Side-chain replacements in a minibinder against ribosomal protein bL21

The target is bL21, a protein of the bacterial large ribosomal subunit. Its site consists of several strands and their adjoining loops.

Target sequence: MYAVVKTGGKQYKVAAGEKLKVEQIPADVGAEITLDQVLAVGAGDQLKVGAPLVSGAAVKATVISHGRHDKVKIFKMRRRKHYQKHQGHRQNYTELRIDSIVA

Starting 78-residue binder: QNYEINLNFGKGASQEFRDMMLEMAVLVVEGMADGSLSKREWREARAYLRDKLRTMRLSSDQRNSINKLIAVIERMLQ

The two are predicted to dock like this:
């Protein structure tokens, strides 16, 4: 069984026991959280799709860590200019372990 | 307004078919939820699914599942 959840404006396909990095969530390491924006739940040959959300579905997860991509001055200067626009951004993430899918 | 669209592919759906249906279902749901798809993009999604109906070997369950997504797209094109 798997689900597609939306958090932080992005979508993730998840299954119980998996780990994944998502957009930062303001929760302490070790906290149990619930992702309730479930767009789809799949099992075997069946796929239940919300319009827009699957009612009563939720994904339970535990925060494993928080991190951040380093601000990298690559650039290297011979690179194309538009990528320099991203030099000042840092992308914060939260790593989750998916504990269960309630559907 | 949480509706559920239940898709049943029947036994024997290929992994290719299942992956395609998941991707298209999520595209349709997100487009409905946030208005992110233009009418042109909705028509392109419909054309893609109609092409799959024409070119893939599909069981009746698989064909029905594609038609359910097309029906949602057609509502968005009204």
């Amino acid at each position: 069984m798997y689900a597609v959840v939306k958090t932080g404006g992005k979508q993730y396909k998840v299954a119980a026991g998996e780990k994944l990095k998502v957009e930062q969530i303001p929760a302490d390491v070790g906290a149990e959280i619930t992702l309730d924006q479930v767009l789809a739940v799949g099992a075997g040959d069946q796929l239940k799709v919300g319009a827009p959300l699957v009612s009563g579905a939720a994904v339970k997860a535990t925060v494993i860590s928080h991190g951040r991509h380093d601000k990298v001055k690559i650039f290297k200067m011979r690179r194309r200019k538009h990528y320099q626009k991203h030099q000042g951004h840092r992308q914060n993430y939260t790593e989750l372990r998916i504990d269960s899918i309630v559907a | 307004q949480n509706y559920e669209i239940n898709l049943n592919f029947g036994k024997g759906a290929s992994q290719e078919f299942r992956d395609m249906m998941l991707e298209m279902a999520v595209l349709v749901v997100e487009g409905m939820a946030d208005g992110s798809l233009s009418k042109r993009e909705w028509r392109e999604a419909r054309a893609y699914l109609r092409d799959k109906l024409r070119t893939m070997r599909l069981s009746s369950d698989q064909r029905n599942s594609i038609n359910k997504l097309i029906a949602v797209i057609e509502r968005m094109l009204q």

All structures and outcomes here were computed, and none was measured. The binder's first strand and following loop paired with the backbone of target Asp45, Leu47, Val49 and Ala51. Its first helix covered a mostly hydrophobic patch including target Tyr2, Val4, Leu39 and Val49. Each mutant was built on and compared with the reference, the best design so far.

Introduced together, lysine 11 to serine, arginine 18 to proline, alanine 25 to leucine and methionine 32 to phenylalanine severely compromised predicted affinity. No reliable complex emerged. Proline may have disrupted the helix, or leucine may have crowded target Val49, where Ala25 had fitted.

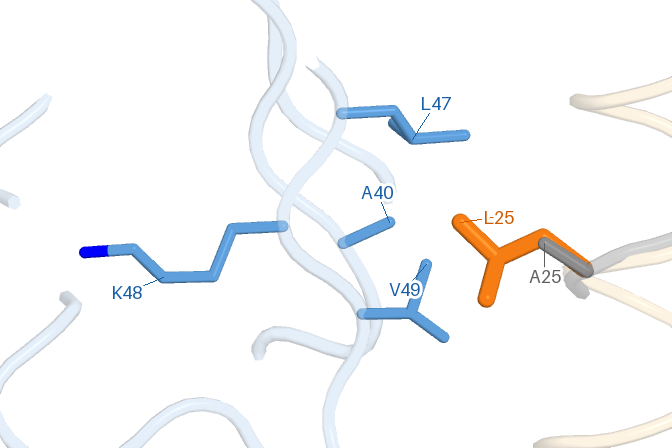
Alanine 25 to leucine overlaid on the earlier pose near target Leu47 and Val49, with the old side chain gray, the new orange and target residues blue. These views use one predicted model apiece and draw its polar contacts as dashes; the description keeps to bonds found in a majority of the models.

Combining glutamate 4 to tyrosine, asparagine 6 to serine, phenylalanine 9 to leucine and glycine 10 to aspartate gave a large improvement in predicted binding. On the strand, Tyr4 reached target Val54 as well as Lys48, and Ser6 gained a hydrogen bond to target Gln46. In the loop, Leu9 kept the backbone bond to target Asp45, which Asp10 only grazed. Binder Lys11 and Arg18 gained hydrogen bonds to target Asp45 and Gly44, respectively. No single replacement could be credited, and all four entered the reference.

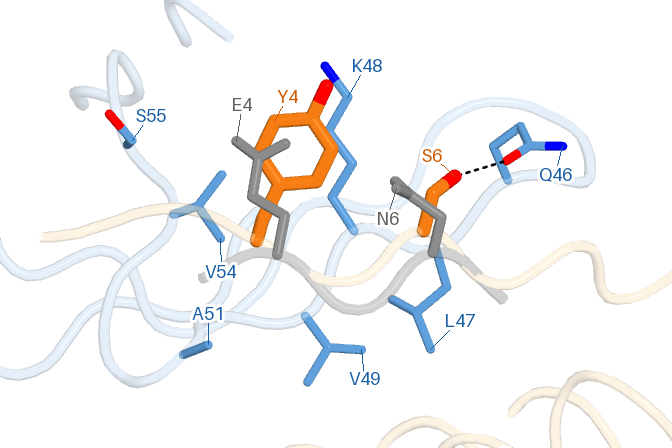
Glutamate 4 to tyrosine and asparagine 6 to serine near target Gln46, Lys48 and Val54.

The mutant bearing isoleucine 5 to methionine and arginine 18 to histidine underperformed the reference in predicted binding. Met5 added packing against target Val49, and His18 engaged target Tyr2. These gains perhaps failed to repay the loss of arginine's salt bridge to target Asp45 and hydrogen bond to Gly44.

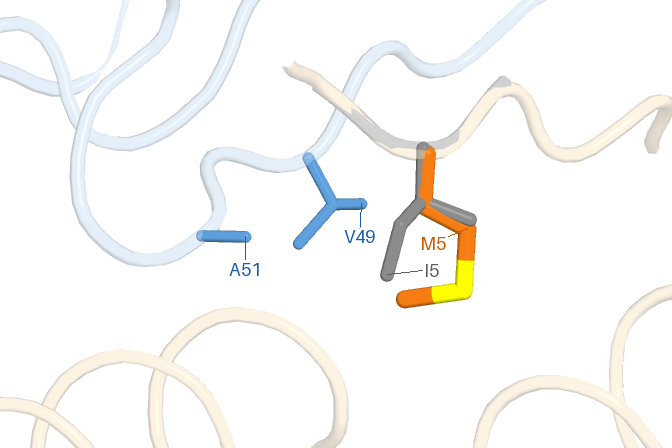
Isoleucine 5 to methionine near target Val49 and Ala51.

When aspartate 10 to threonine and leucine 22 to isoleucine were applied, predicted binding fell steeply. Asp10 had hardly met the target, whereas Leu22 had rested on target Tyr2, Val4 and Lys13. Without a dependable pose, neither replacement could be singled out.

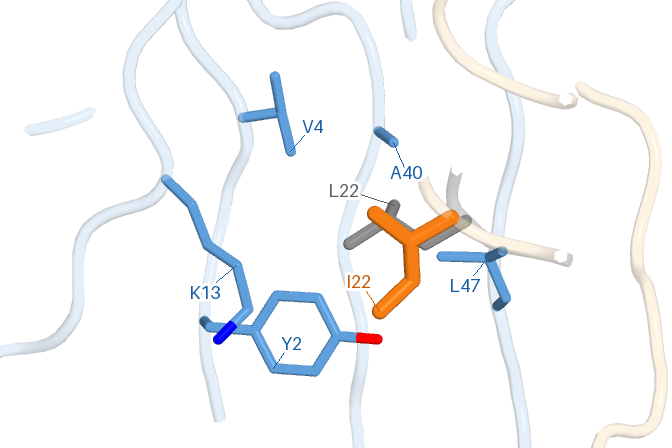
Leucine 22 to isoleucine near target Tyr2, Val4 and Lys13.

Consider glutamate 30 to tyrosine with aspartate 34 to leucine. Modelled affinity was greatly lowered. Tyr30 still hydrogen-bonded to target Gln11 and lay against Leu39, but both of the helix's salt bridges to target Lys6 vanished. Losing them together, or adding bulk here, may have been costly.

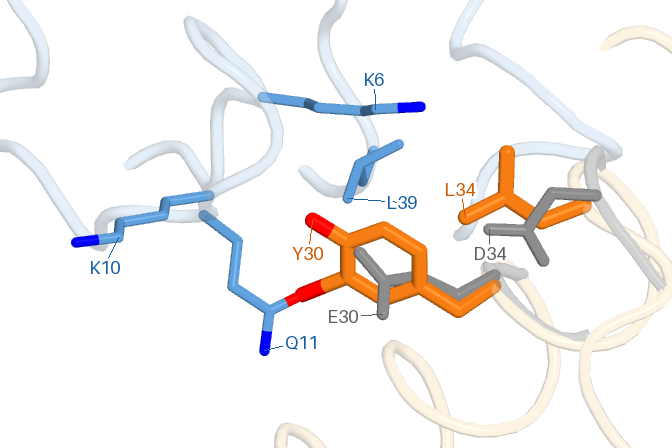
Glutamate 30 to tyrosine and aspartate 34 to leucine near target Lys6, Gln11 and Leu39.

Here's what asparagine 2 to threonine, tyrosine 3 to methionine, alanine 25 to leucine and methionine 32 to phenylalanine did: they sharply lowered predicted affinity. Asn2 and Tyr3 had touched target Ser55 and Ala51, but the mutant could not be placed reliably. The two helix replacements also appeared in the first mutant, making them suspects.

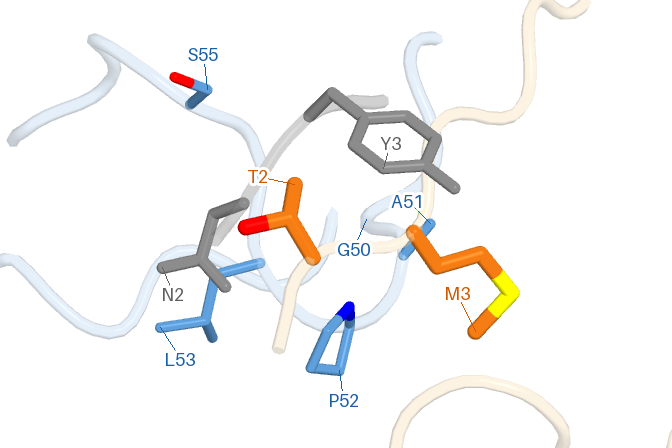
Asparagine 2 to threonine and tyrosine 3 to methionine overlaid on the earlier pose near target Ala51 and Ser55.

Introduced together, isoleucine 5 to tyrosine, leucine 7 to tryptophan, lysine 11 to histidine and alanine 25 to tryptophan badly compromised computed affinity. The pose was uncertain, but three large aromatics plausibly overfilled the space around target Leu47 and Val49, previously occupied by smaller aliphatic groups.

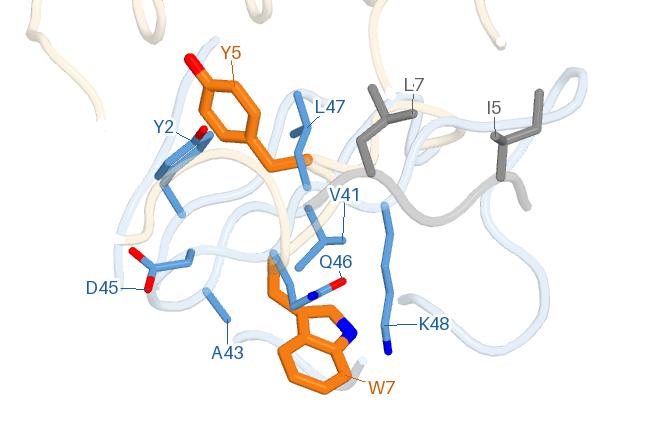
Leucine 7 to tryptophan and isoleucine 5 to tyrosine overlaid on the earlier pose near target Tyr2 and Leu47.

Pairing isoleucine 5 to glutamine with serine 6 to tyrosine gave a large decline in predicted binding, with no trustworthy complex. Ser6 had bonded to target Gln46, and Ile5 had paired with target Val49. Polar glutamine may have suited that valine's hydrophobic surroundings poorly.

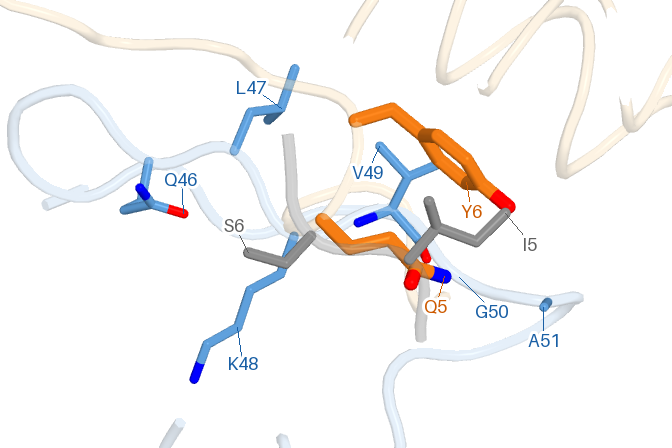
Isoleucine 5 to glutamine and serine 6 to tyrosine overlaid on the earlier pose near target Gln46 and Val49.

The mutant bearing arginine 18 to glutamine and methionine 21 to isoleucine fell far short of the reference in predicted binding. Position 21 remained peripheral, while the shorter, neutral Gln18 lost arginine's hold on target Gly44 and Asp45. Binder Lys11 also lost its bond there, suggesting that this target loop needed anchoring.

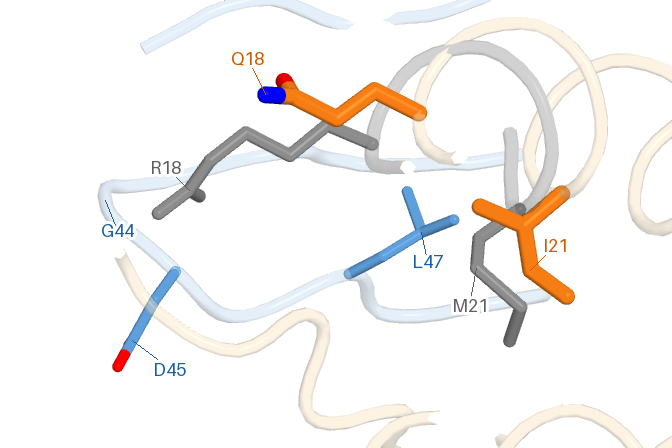
Arginine 18 to glutamine and methionine 21 to isoleucine near target Gly44, Asp45 and Leu47.

When tyrosine 4 to valine and valine 29 to methionine were applied, predicted binding went up. Binder Val4 made less contact than tyrosine, although valine generally suits strands. On the helix, Met29 kept target Val49 and Gly50 and exchanged Leu39 and Pro52 for Ala51. Binder Ile5 and Leu22 settled against target Val49 and Leu47, and binder Asp19 formed a salt bridge with target Lys13. These gains may have outweighed losses that included the bond to target Gln46. Both replacements were carried forward.

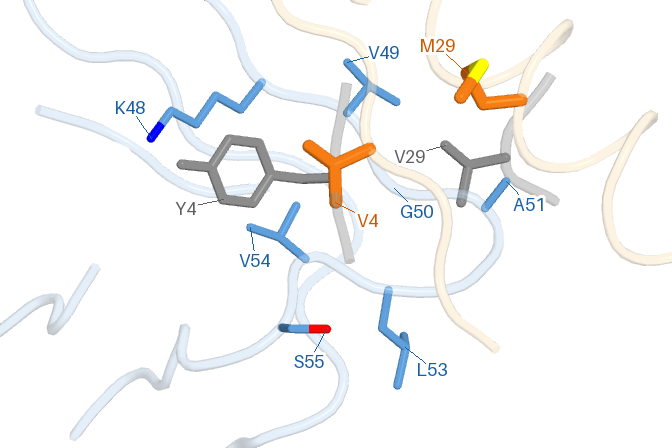
Valine 29 to methionine and tyrosine 4 to valine near target Lys48, Val49 and Ala51.

Consider tyrosine 3 to phenylalanine with serine 6 to glutamate. Predicted affinity was essentially unchanged. Phe3 kept the backbone bond to target Ala51, which needed no hydroxyl, and Glu6 leaned on target Lys48 without evident benefit. Neither was kept.

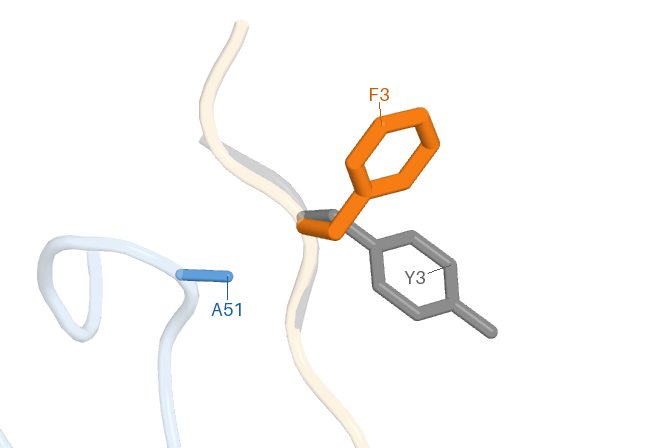
Tyrosine 3 to phenylalanine near target Ala51.

Here's what asparagine 2 to threonine, isoleucine 5 to tyrosine, leucine 7 to asparagine and asparagine 8 to tyrosine did: they greatly reduced modelled affinity. No convincing pose remained. Ile5 and Leu7 had covered target Val49 and Leu47, so disturbed hydrophobic packing was a plausible cause.

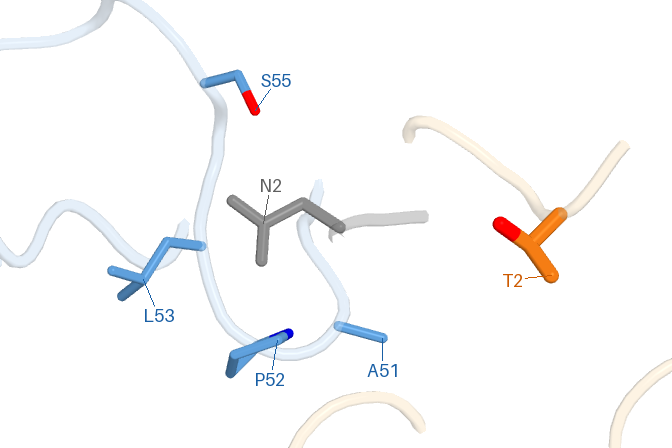
Asparagine 2 to threonine overlaid on the earlier pose near target Leu53 and Ser55.

Introduced together, aspartate 10 to glycine and glutamate 30 to glutamine improved predicted affinity. Position 10 still only skimmed target Asp45. Gln30 gave up target Lys6 and Gln11, instead lying against Leu39 and hydrogen-bonding to the backbone of target Gly50 and Pro52. An amide can donate hydrogen bonds to carbonyls where a carboxylate cannot, which may explain the gain, though glycine's flexibility could have contributed. This became the reference.

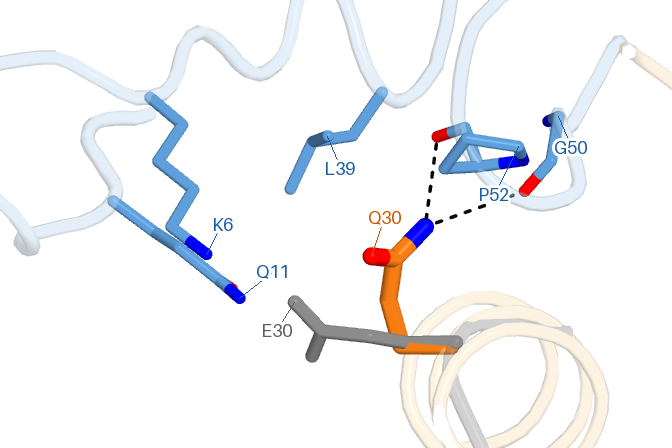
Glutamate 30 to glutamine near target Leu39, Gly50 and Pro52.

Pairing valine 4 to threonine with leucine 9 to phenylalanine gave no real shift in predicted binding. Threonine, shaped like valine, still met target Lys48. Phe9 preserved the backbone bond to target Asp45 and added packing there. The reference stayed.

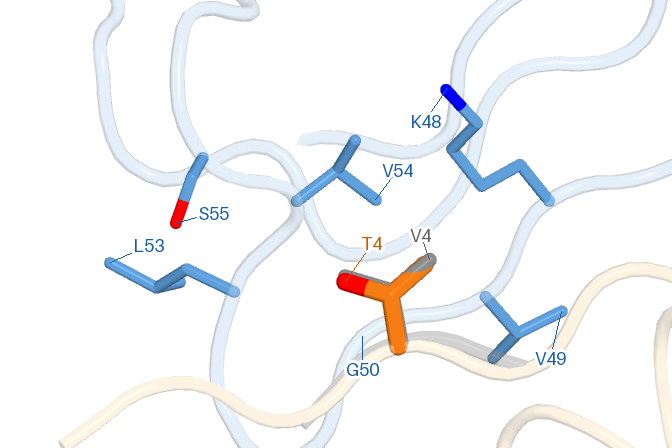
Valine 4 to threonine near target Lys48 and Val54.

The mutant bearing valine 4 to asparagine, isoleucine 5 to tyrosine, leucine 9 to phenylalanine and arginine 18 to lysine trailed the reference in computed binding. Phe9 and Lys18 preserved the bonds to the target loop. Asn4 moved from target Lys48 to Val54 and Ser55, and Tyr5 lost side-chain contact with target Val49, so the strand replacements seemed the likelier cause.

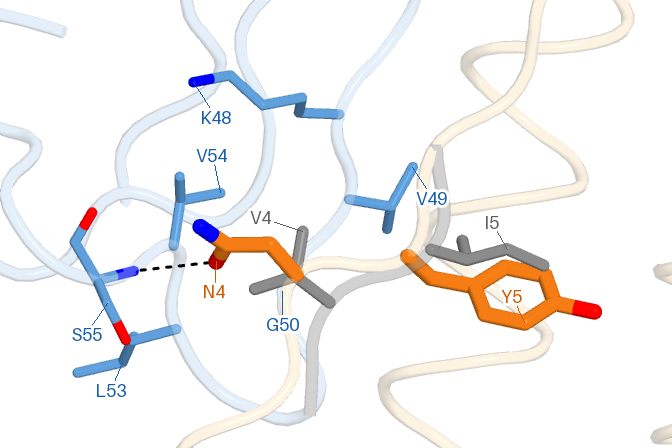
Valine 4 to asparagine and isoleucine 5 to tyrosine near target Val49, Val54 and Ser55.

When leucine 7 to tyrosine and leucine 9 to histidine were applied, predicted binding went down. Backbone pairing survived, but the more polar His9 no longer covered target Leu47. Tyr7 reached target Val49 while binder Ile5 lost it, perhaps through crowding, and binder Arg18 lost its bond to target Gly44.

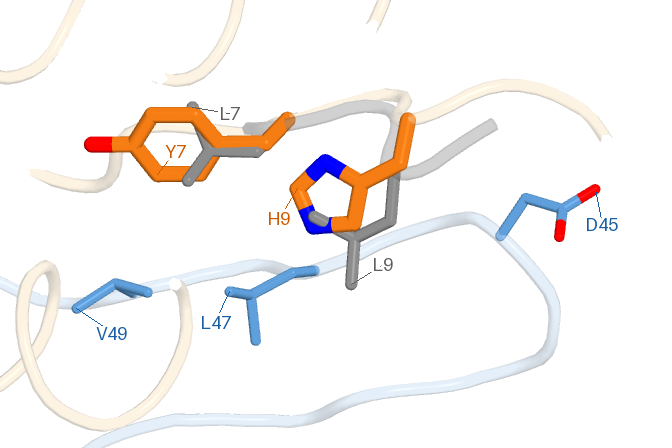
Leucine 7 to tyrosine and leucine 9 to histidine near target Asp45, Leu47 and Val49.

Consider serine 6 to tyrosine with asparagine 8 to leucine. Modelled affinity held level, and the reference stayed. Tyr6 rested on target Lys48, while Leu8 remained marginal. This tolerance suggested that glutamine at position 5 had caused the earlier decline involving Tyr6, although the background differed.

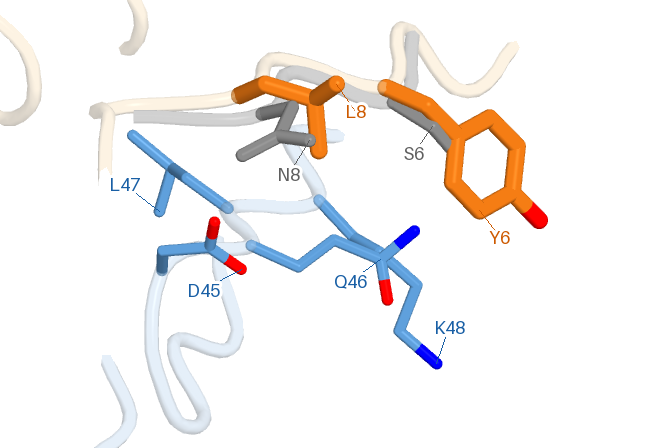
Serine 6 to tyrosine and asparagine 8 to leucine near target Asp45 and Lys48.

Here's what serine 6 to alanine and leucine 22 to isoleucine did: they left predicted affinity about the same, and were not kept. Ala6 made little contact, and Ile22 retained target Tyr2, Lys13 and Leu47 while losing Val4. The earlier drop involving Ile22 therefore probably reflected threonine at position 10 or the different background.

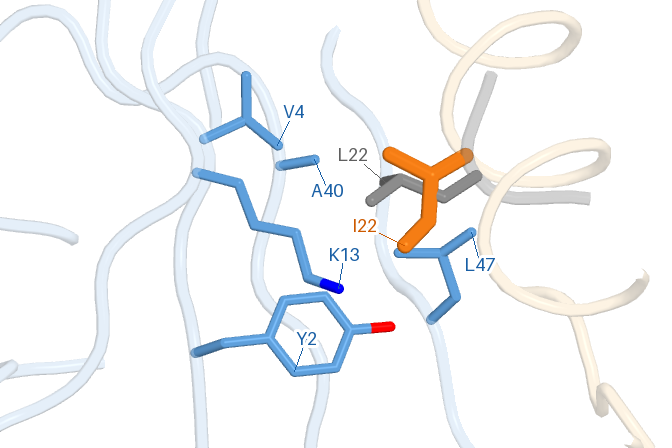
Leucine 22 to isoleucine near target Tyr2, Lys13 and Leu47.

Introduced together, lysine 11 to histidine and methionine 32 to valine roughly conserved predicted affinity. His11 lost the backbone bond to target Asp45, while Val32 gained contact with target Ala51. The effects were presumably small or offsetting, and the reference stayed.

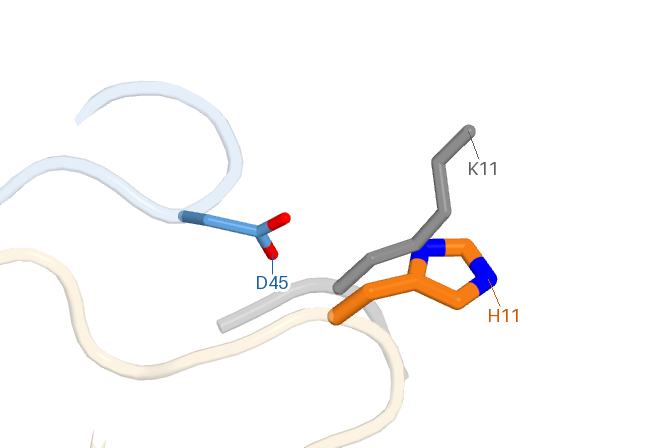
Lysine 11 to histidine near target Asp45.

The best design overall carried glutamate 4 to valine, asparagine 6 to serine, phenylalanine 9 to leucine, valine 29 to methionine and glutamate 30 to glutamine, with position 10 back at glycine. It was predicted to bind far better than the start, through a confidently modelled interface.

Final sequence: QNYVISLNLGKGASQEFRDMMLEMAVLVMQGMADGSLSKREWREARAYLRDKLRTMRLSSDQRNSINKLIAVIERMLQ

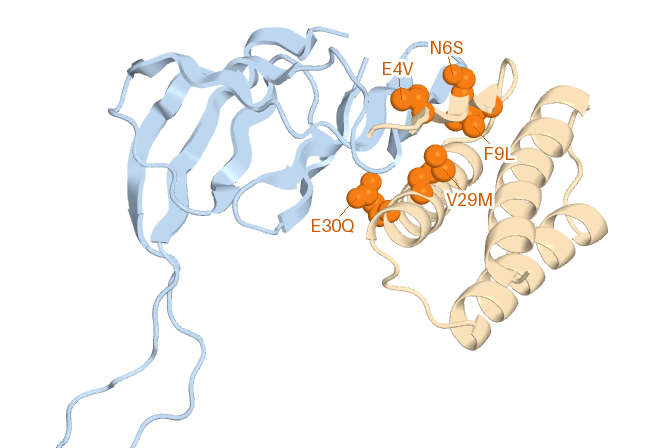
The final complex, with the target pale blue, the binder pale orange and side chains differing from the start as orange spheres.

Against this target, the predictions favored backbone pairing through binder positions 3, 5, 7 and 9. Isoleucine at 5, leucine at 7 and leucine or phenylalanine at 9 suited target Val49 and Leu47. On the helix, they favored Arg18 for target Gly44 and Asp45, a branched aliphatic residue at 22 and probably a small one at 25. Binder Met29 and Gln30 suited the region around target Gly50, though each arrived with another replacement.

Binder positions 4, 6 and 8 tolerated some variety. Judging from combined replacements, the predictions argued against aromatic or polar side chains at 5 and 7, histidine at 9, losing the positive charge at 18, bulk at 25, and exchanging both acids at 30 and 34 for large hydrophobic residues.